# Varying a nanobody against a Peptidase M15C domain-containing protein

The target, a Peptidase M15C domain-containing protein (possibly just one domain): MASLSDTQFDFLQDVYMLLACIMSQGWKVTFGEVARPIEMQEIYVRTGRSKTMNSQHIPRLAIDLNFFKPTPGGGTEYVCTKEAIQGFGDYWEGLNPKNSWGGNWNSFKDTPHFQRRR

The starting nanobody, numbered sequentially like the target: EVQLVESGGGLVQPGGSLRLSCAASGFRFFIYAMSWVRQAPGKGLEWIGRIGPKDNTDYNPSLESLVTISRDNSKNTLYLQMNSLRAEDTATYYCARNDPFDLFGRDRWNLDVWGQGTTVTVSS

Structure prediction before any mutation:
Amino acid sequence: MASLSDTQFDFLQDVYMLLACIMSQGWKVTFGEVARPIEMQEIYVRTGRSKTMNSQHIPRLAIDLNFFKPTPGGGTEYVCTKEAIQGFGDYWEGLNPKNSWGGNWNSFKDTPHFQRRR
Amino acid sequence: EVQLVESGGGLVQPGGSLRLSCAASGFRFFIYAMSWVRQAPGKGLEWIGRIGPKDNTDYNPSLESLVTISRDNSKNTLYLQMNSLRAEDTATYYCARNDPFDLFGRDRWNLDVWGQGTTVTVSS
């Protein structure tokens, strides 16, 4: 019943809350991939980076984020492990039952990846 | 400076109603779940309920019929509406901020910032 644009807007509102949460903890964060053209998805399948043509990046219901954890010396360091990002993954999945963080996936873990199921 | 300040307490007759407020400052209120907790004189803490950043609520089953938690993110304010008050509802009422990594978590007591409390006395 919800239109795609209504779903995209609900997703965007959750992204806004996630980004605010990350920044409130003193972390630096940058965007990775947001929208993916279908031609790029075809390349990803051909080269083994994805097992499916069904990516939530295509309908703009996924984003990738790069995480930079604050260090005691006052700078930041890039982190990509499940345990380093788990708190933000849990926050994301707590916002909506259809939200999924790639770090919790059983196979093909994808810790930068945050998505909404249709 | 992160602060939570409760208000609206006072003396109320049995059967009456009261609305408590909690003013939040020094943090981005809209991203956090928030809880109400009370402590009757000489008793331990009793968790009343919480409201998530998207207004989903979770209540202590023994109090669910008596209380309603709401929030106004534009005013950085948390509310507790209490109805049909009884003498046993006499307590100090606290608002508290939930740990953001436990929005739907197992530990309803994972509360990292507390207010000073407001006292409600239910008496004829």
């Amino acid at each position: 019943m919800a239109s795609l644009s209504d779903t995209q807007f609900d997703f965007l509102q959750d992204v806004y809350m996630l980004l605010a949460c990350i920044m409130s903890q003193g972390w630096k964060v940058t965007f990775g991939e947001v929208a993916r053209p279908i031609e790029m998805q075809e390349i990803y399948v051909r080269t083994g980076r994805s097992k499916t043509m069904n990516s939530q990046h295509i309908p703009r219901l996924a984003i990738d984020l790069n995480f930079f954890k604050p260090t005691p010396g006052g700078g930041t360091e890039y982190v990509c492990t499940k345990e380093a990002i788990q708190g933000f993954g849990d926050y994301w999945e707590g916002l909506n039952p259809k939200n999924s963080w790639g770090g919790n996936w059983n196979s093909f873990k994808d810790t930068p990846h945050f998505q909404r199921r249709r | 400076e992160v602060q939570l300040v409760e208000s609206g307490g006072g003396l109320v007759q049995p059967g009456g109603s009261l609305r408590l407020s909690c003013a939040a400052s020094g943090f981005r209120f809209f991203i956090y779940a928030m809880s109400w907790v009370r402590q009757a004189p000489g008793k331990g803490l009793e968790w009343i309920g919480r409201i998530g950043p998207k207004d989903n609520t979770d209540y202590n089953p023994s109090l669910e019929s008596l209380v309603t938690i709401s929030r106004d993110n534009s005013k950085n304010t948390l509310y507790l509406q209490m109805n049909s008050l009884r003498a046993e509802d006499t307590a100090t009422y606290y608002c508290a901020r939930n740990d953001p990594f436990d929005l739907f978590g197992r530990d309803r007591w994972n509360l990292d910032v507390w207010g000073q409390g407001t006292t409600v006395t239910v008496s004829s």

All structures and binding outcomes here are computed rather than measured.

## Trial 1: P100I

The binder's Pro100, in CDR3, rests against target Tyr91. The predicted binding call for P100I is a gain, and the change enters the running best. Ile100 keeps that contact and also reaches target Cys21, so its larger hydrophobic side chain probably fills space that proline leaves open.

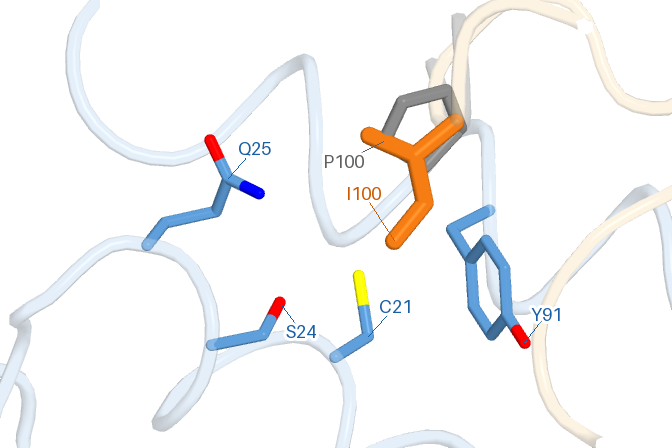
P100I, with the old side chain gray, the new one orange, and target Cys21, Ser24, Gln25 and Tyr91 blue. In every panel, a dashed line is a polar contact in that particular model; only those that persist from model to model count as bonds in the text.

## Trial 2: L103D

Consider L103D, which replaces a CDR3 leucine lying against target Tyr91, Gly94 and Leu95. Relative to the running best, predicted affinity is lowered. Asp103 makes no lasting target contact, plausibly because a carboxylate prefers water to this largely nonpolar patch.

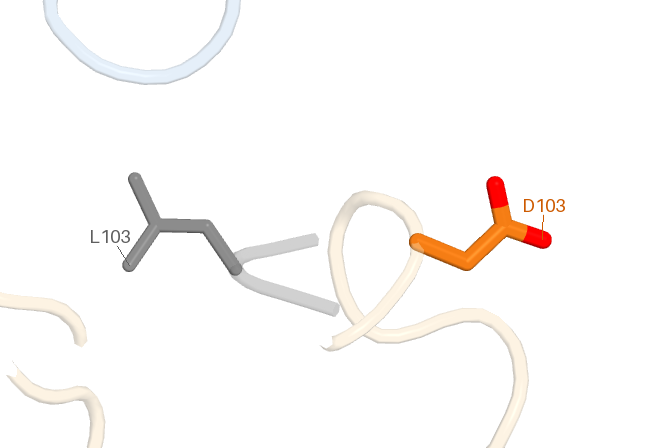
L103D, with the old binder laid onto the new pose and no target residue close enough to draw.

## Trial 3: I31H

In CDR1, Ile31 touches target Ala20 and Cys21, and its backbone hydrogen-bonds to target Tyr91. With I31H, predicted binding goes down sharply. The variant has no reliable bound arrangement to inspect, but a broad, polar ring may fit poorly against those small helix residues.

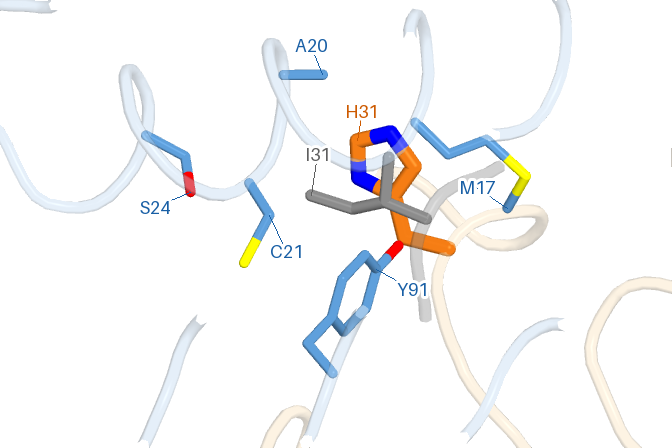
I31H beside target Met17, Ala20, Cys21 and Tyr91.

## Trial 4: L103N

L103N puts a neutral amide where the binder's Leu103 meets target Tyr91, Gly94 and Leu95. For this variant, predicted affinity holds about steady, and the running best keeps leucine. Asn103 only grazes target Tyr91, which suggests that aspartate's penalty comes more from charge than from lost packing.

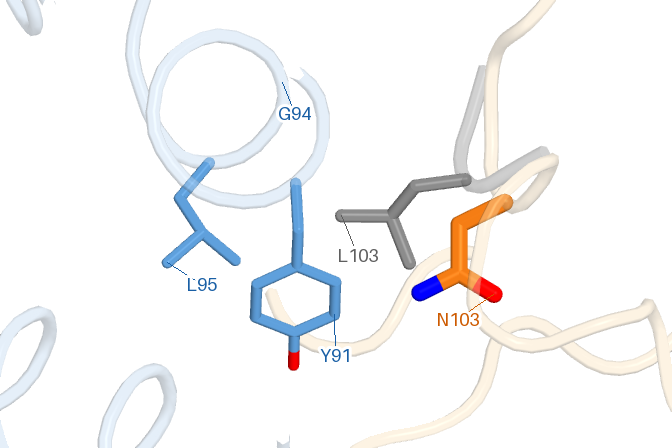
L103N near target Tyr91, Gly94 and Leu95.

## Trial 5: P53Q

Pro53, in CDR2, sits against target Met17. The computed binding call for P53Q is a large loss. The model cannot place this variant with confidence. Proline's compact, rigid ring may shape the loop in a way that flexible glutamine cannot.

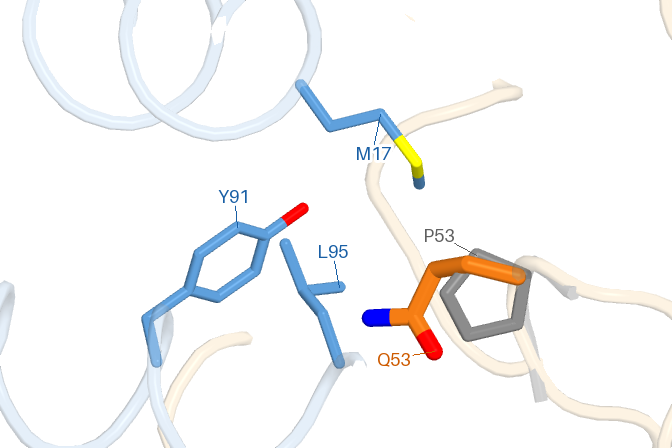
P53Q with target Met17, Tyr91 and Leu95.

## Trial 6: F104L

Consider F104L, at a CDR3 phenylalanine that covers target Gly94. Predicted affinity is raised, and Leu104 joins the running best. It touches the same glycine, so the contacts do not explain the gain, though a smaller side chain may settle more easily against the helix.

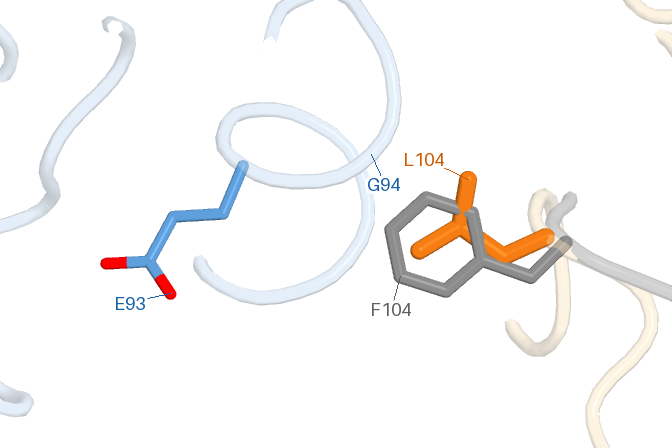
F104L beside target Glu93 and Gly94.

## Trial 7: L103R

L103R brings a positive charge to where the binder's Leu103 contacts target Tyr91, Gly94 and Leu95. Predicted binding goes down steeply. Arg103 leaves that patch for a salt bridge with target Asp90. Taken with aspartate and asparagine, this suggests that the position tolerates charge of either sign poorly.

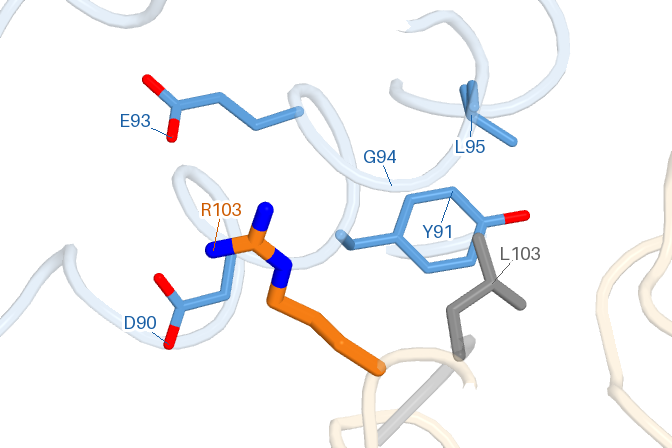
L103R with target Asp90, Tyr91, Gly94 and Leu95.

## Trial 8: P53L

P53L swaps the binder proline next to target Met17 for a larger hydrophobic residue. For this variant, modelled affinity declines greatly. Leu53 touches target Met17 and Leu95, but its neighbors' contacts shift. Binder Ile31 loses target Cys21, while binder Lys54 gains a hydrogen bond to the target's Leu95 backbone but parts from its Asp10 and Met17. Proline probably helps position those neighbors.

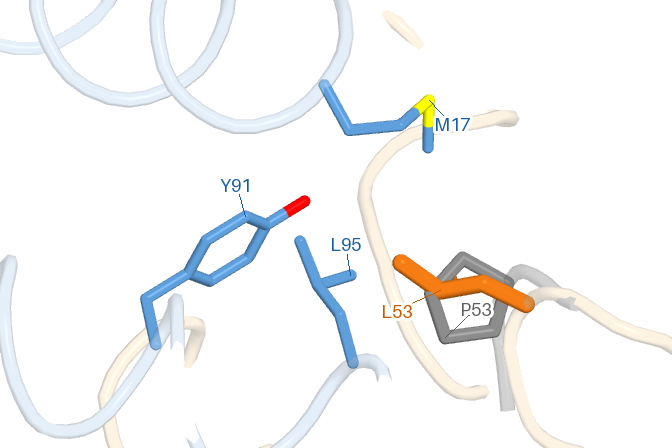
P53L near target Met17, Tyr91 and Leu95.

## Trial 9: I31M and P53E

Binder Ile31 contacts target Ala20, Cys21 and Tyr91, while binder Pro53 contacts target Met17. The predicted binding call for I31M with P53E is a large loss. No dependable model of the complex emerges. The other proline replacements make P53E a suspect, but the two effects cannot be separated.

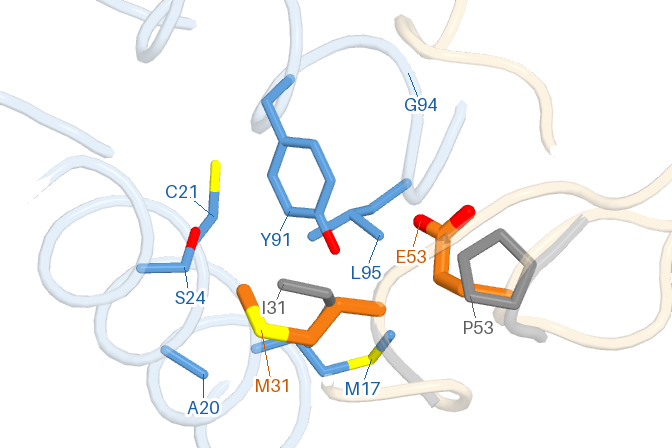
I31M and P53E laid onto the earlier design's pose, near target Met17, Ala20, Cys21 and Tyr91.

## Trial 10: K54R

Consider K54R. Lys54, in CDR2, forms salt bridges with target Asp10 and Asp14 and lies along target Met17 and Leu95, near the target's like-charged Arg116. Relative to the running best, predicted affinity is greatly lowered. Arg54 keeps both bridges and hydrogen-bonds to target Gln13, but loses the Leu95 contact. Charge alone seems insufficient, and lysine's slimmer shape may matter.

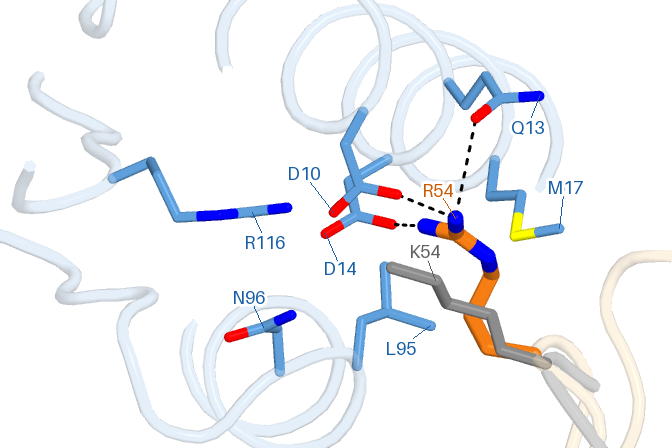
K54R among target Asp10, Gln13, Asp14, Met17, Leu95 and Arg116.

## Trial 11: D58K

D58K reverses the charge of Asp58, a CDR2 residue with no persistent target contact. Predicted binding stays roughly put, and the running best keeps aspartate. Lys58 does not engage the target either, so this position probably lies outside the interface.

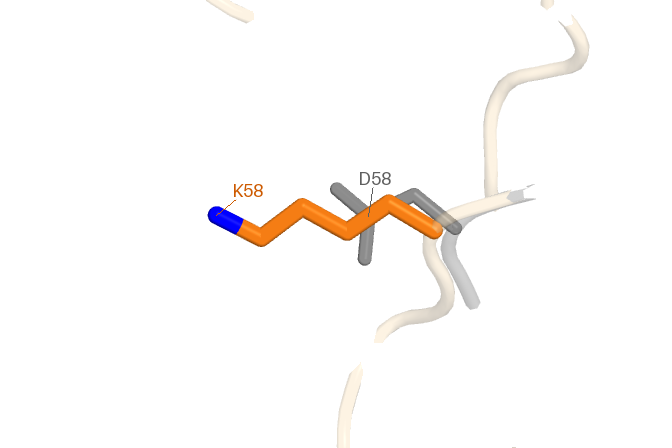
D58K, with no target residue near enough to be shown.

## Trial 12: I100V and F101Y

In CDR3, Ile100 touches target Cys21 and Tyr91, and the adjacent Phe101 nestles against target Gln25, Gly87 and Phe88. For the variant with I100V and F101Y, predicted affinity declines. Both new residues contact only target Gln25, with Val100 adding a backbone hydrogen bond. Binder Lys54 also trades its bridge to target Asp10 for a hydrogen bond to the target's Leu95 backbone. Lost hydrophobic packing is a likely cause, though neither change can be singled out.

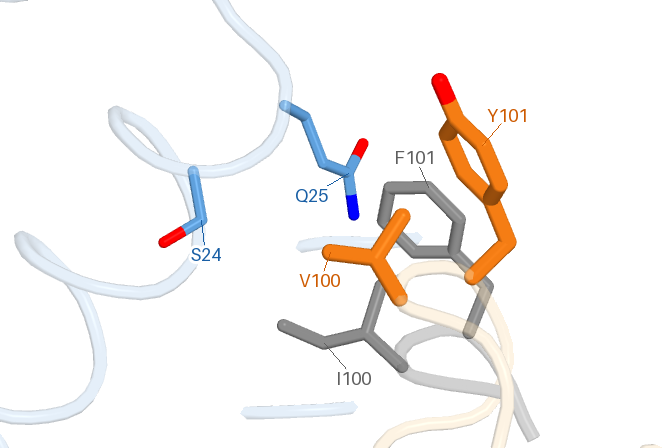
I100V and F101Y near target Ser24 and Gln25, with the old binder laid onto the new pose.

## Trial 13: F30L

Phe30, in CDR1, spans target Tyr16, Met17 and Ala20. The computed binding call for F30L is a loss. Of those partners Leu30 retains only Tyr16, and binder Lys54 slips off target Met17. Leucine appears too small to cover this stretch of helix.

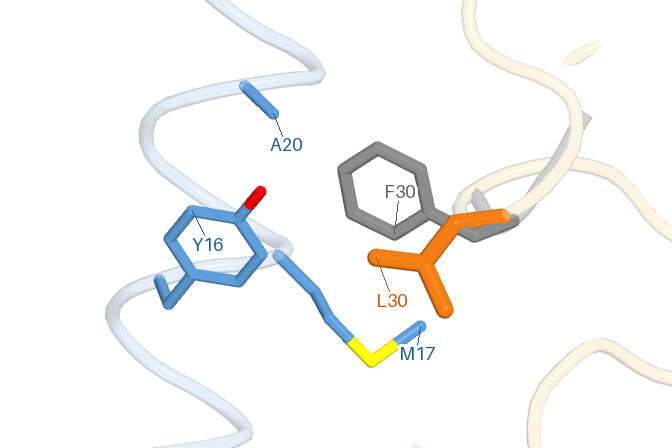
F30L beside target Tyr16, Met17 and Ala20.

## Trial 14: K54I

Consider K54I, which removes the binder lysine that pairs with target Asp10 and Asp14 and leans on target Met17 and Leu95. Predicted affinity is lowered substantially, and the variant's placement is uncertain. Isoleucine cannot form salt bridges, so together with K54R this suggests that both charge and shape count.

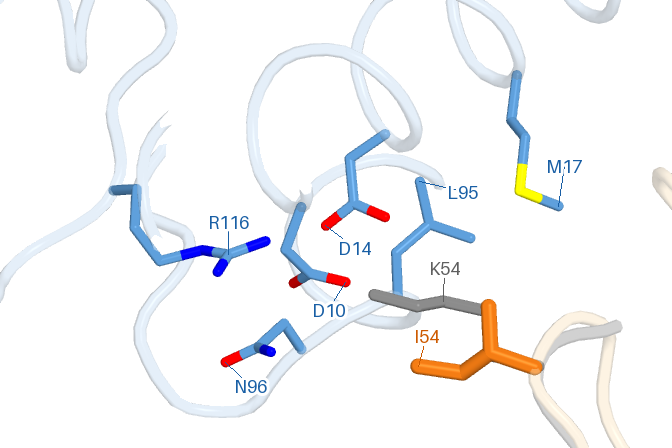
K54I laid onto the earlier design's pose, near target Asp10, Asp14, Met17 and Leu95.

## Trial 15: R28L and F30W

In CDR1, Arg28 only brushes target Ala20, Met23 and Ser24, while Phe30 lies across target Tyr16, Met17 and Ala20. With R28L and F30W, predicted binding goes up, and both changes enter the running best. Trp30 keeps phenylalanine's partners, Leu28 stays peripheral, and binder Lys54 gains a hydrogen bond to the target's Leu95 backbone. The broader ring may cover the helix better, but removing arginine could also contribute, and neither change is tested alone.

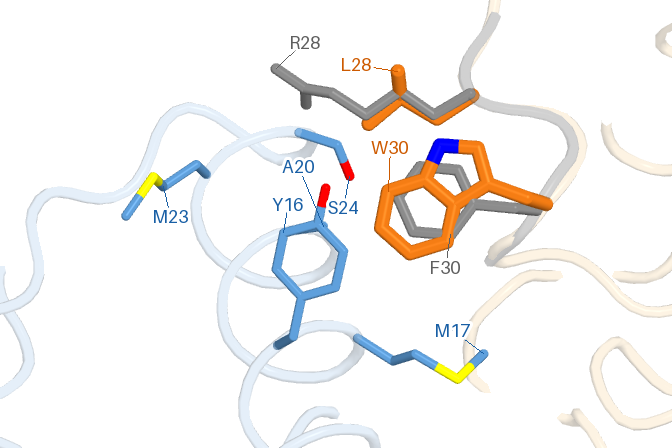
R28L and F30W with target Tyr16, Met17, Ala20, Met23 and Ser24.

## Trial 16: L103I

L103I moves the branch point of the binder side chain facing target Tyr91, Gly94 and Leu95. For this variant, predicted affinity holds about steady, and leucine stays in the running best. Ile103 keeps the same partners, consistent with a position that accepts uncharged residues of similar size.

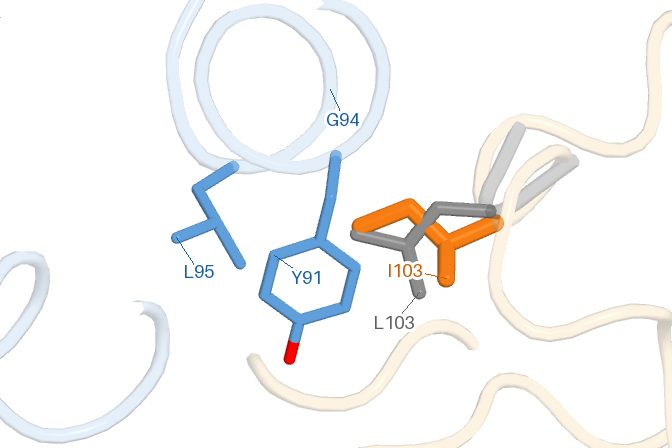
L103I beside target Tyr91, Gly94 and Leu95.

## Trial 17: I31T

Binder Ile31 presses on target Ala20 and Cys21 and makes a backbone hydrogen bond to target Tyr91. The predicted binding call for I31T is a loss. Thr31 preserves the hydrogen bond but loses the packing, probably because it is shorter and more polar.

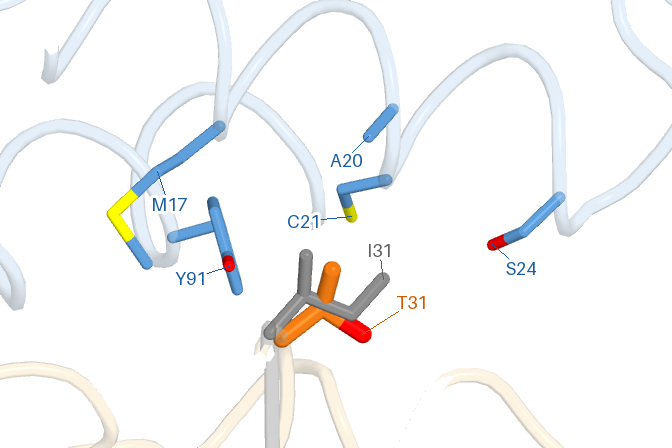
I31T near target Ala20, Cys21 and Tyr91.

## The best design

The best variant comes from trial 15. It carries R28L, F30W, P100I and F104L, and is predicted to bind far better than the start, with a confidently modelled interface.

Its sequence: EVQLVESGGGLVQPGGSLRLSCAASGFLFWIYAMSWVRQAPGKGLEWIGRIGPKDNTDYNPSLESLVTISRDNSKNTLYLQMNSLRAEDTATYYCARNDIFDLLGRDRWNLDVWGQGTTVTVSS

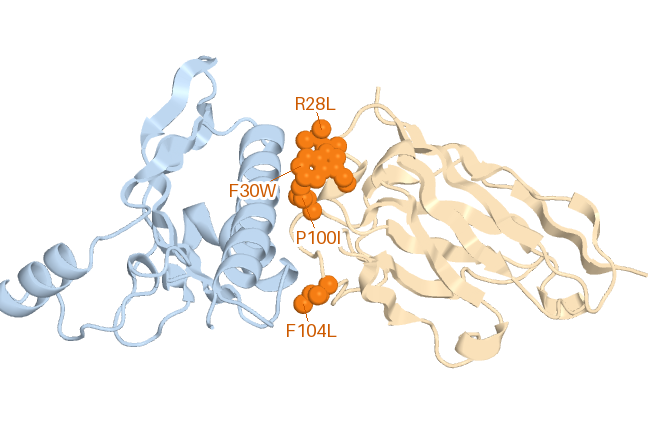
The whole final complex, with the target pale blue, the binder pale orange and the side chains that differ from the start as orange spheres.

## What this target wants from a binder

The predictions favor hydrophobic coverage of the target's helices. In CDR1, that means a large aromatic at position 30 over target Tyr16, Met17 and Ala20, and isoleucine at 31 against target Ala20 and Cys21. In CDR2, they favor proline at 53 beside target Met17, and lysine at 54 reaching target Asp14 and Leu95.

In CDR3, the preferred set is isoleucine at 100 against target Cys21 and Tyr91, probably phenylalanine at 101 against target Gly87 and Phe88, a medium-sized uncharged residue at 103, and leucine at 104 over target Gly94.

The predictions argue against shrinking binder position 30, putting a polar residue at 31, charging 103, or replacing Pro53 or Lys54, even when the replacement adds a hydrogen bond or salt bridge.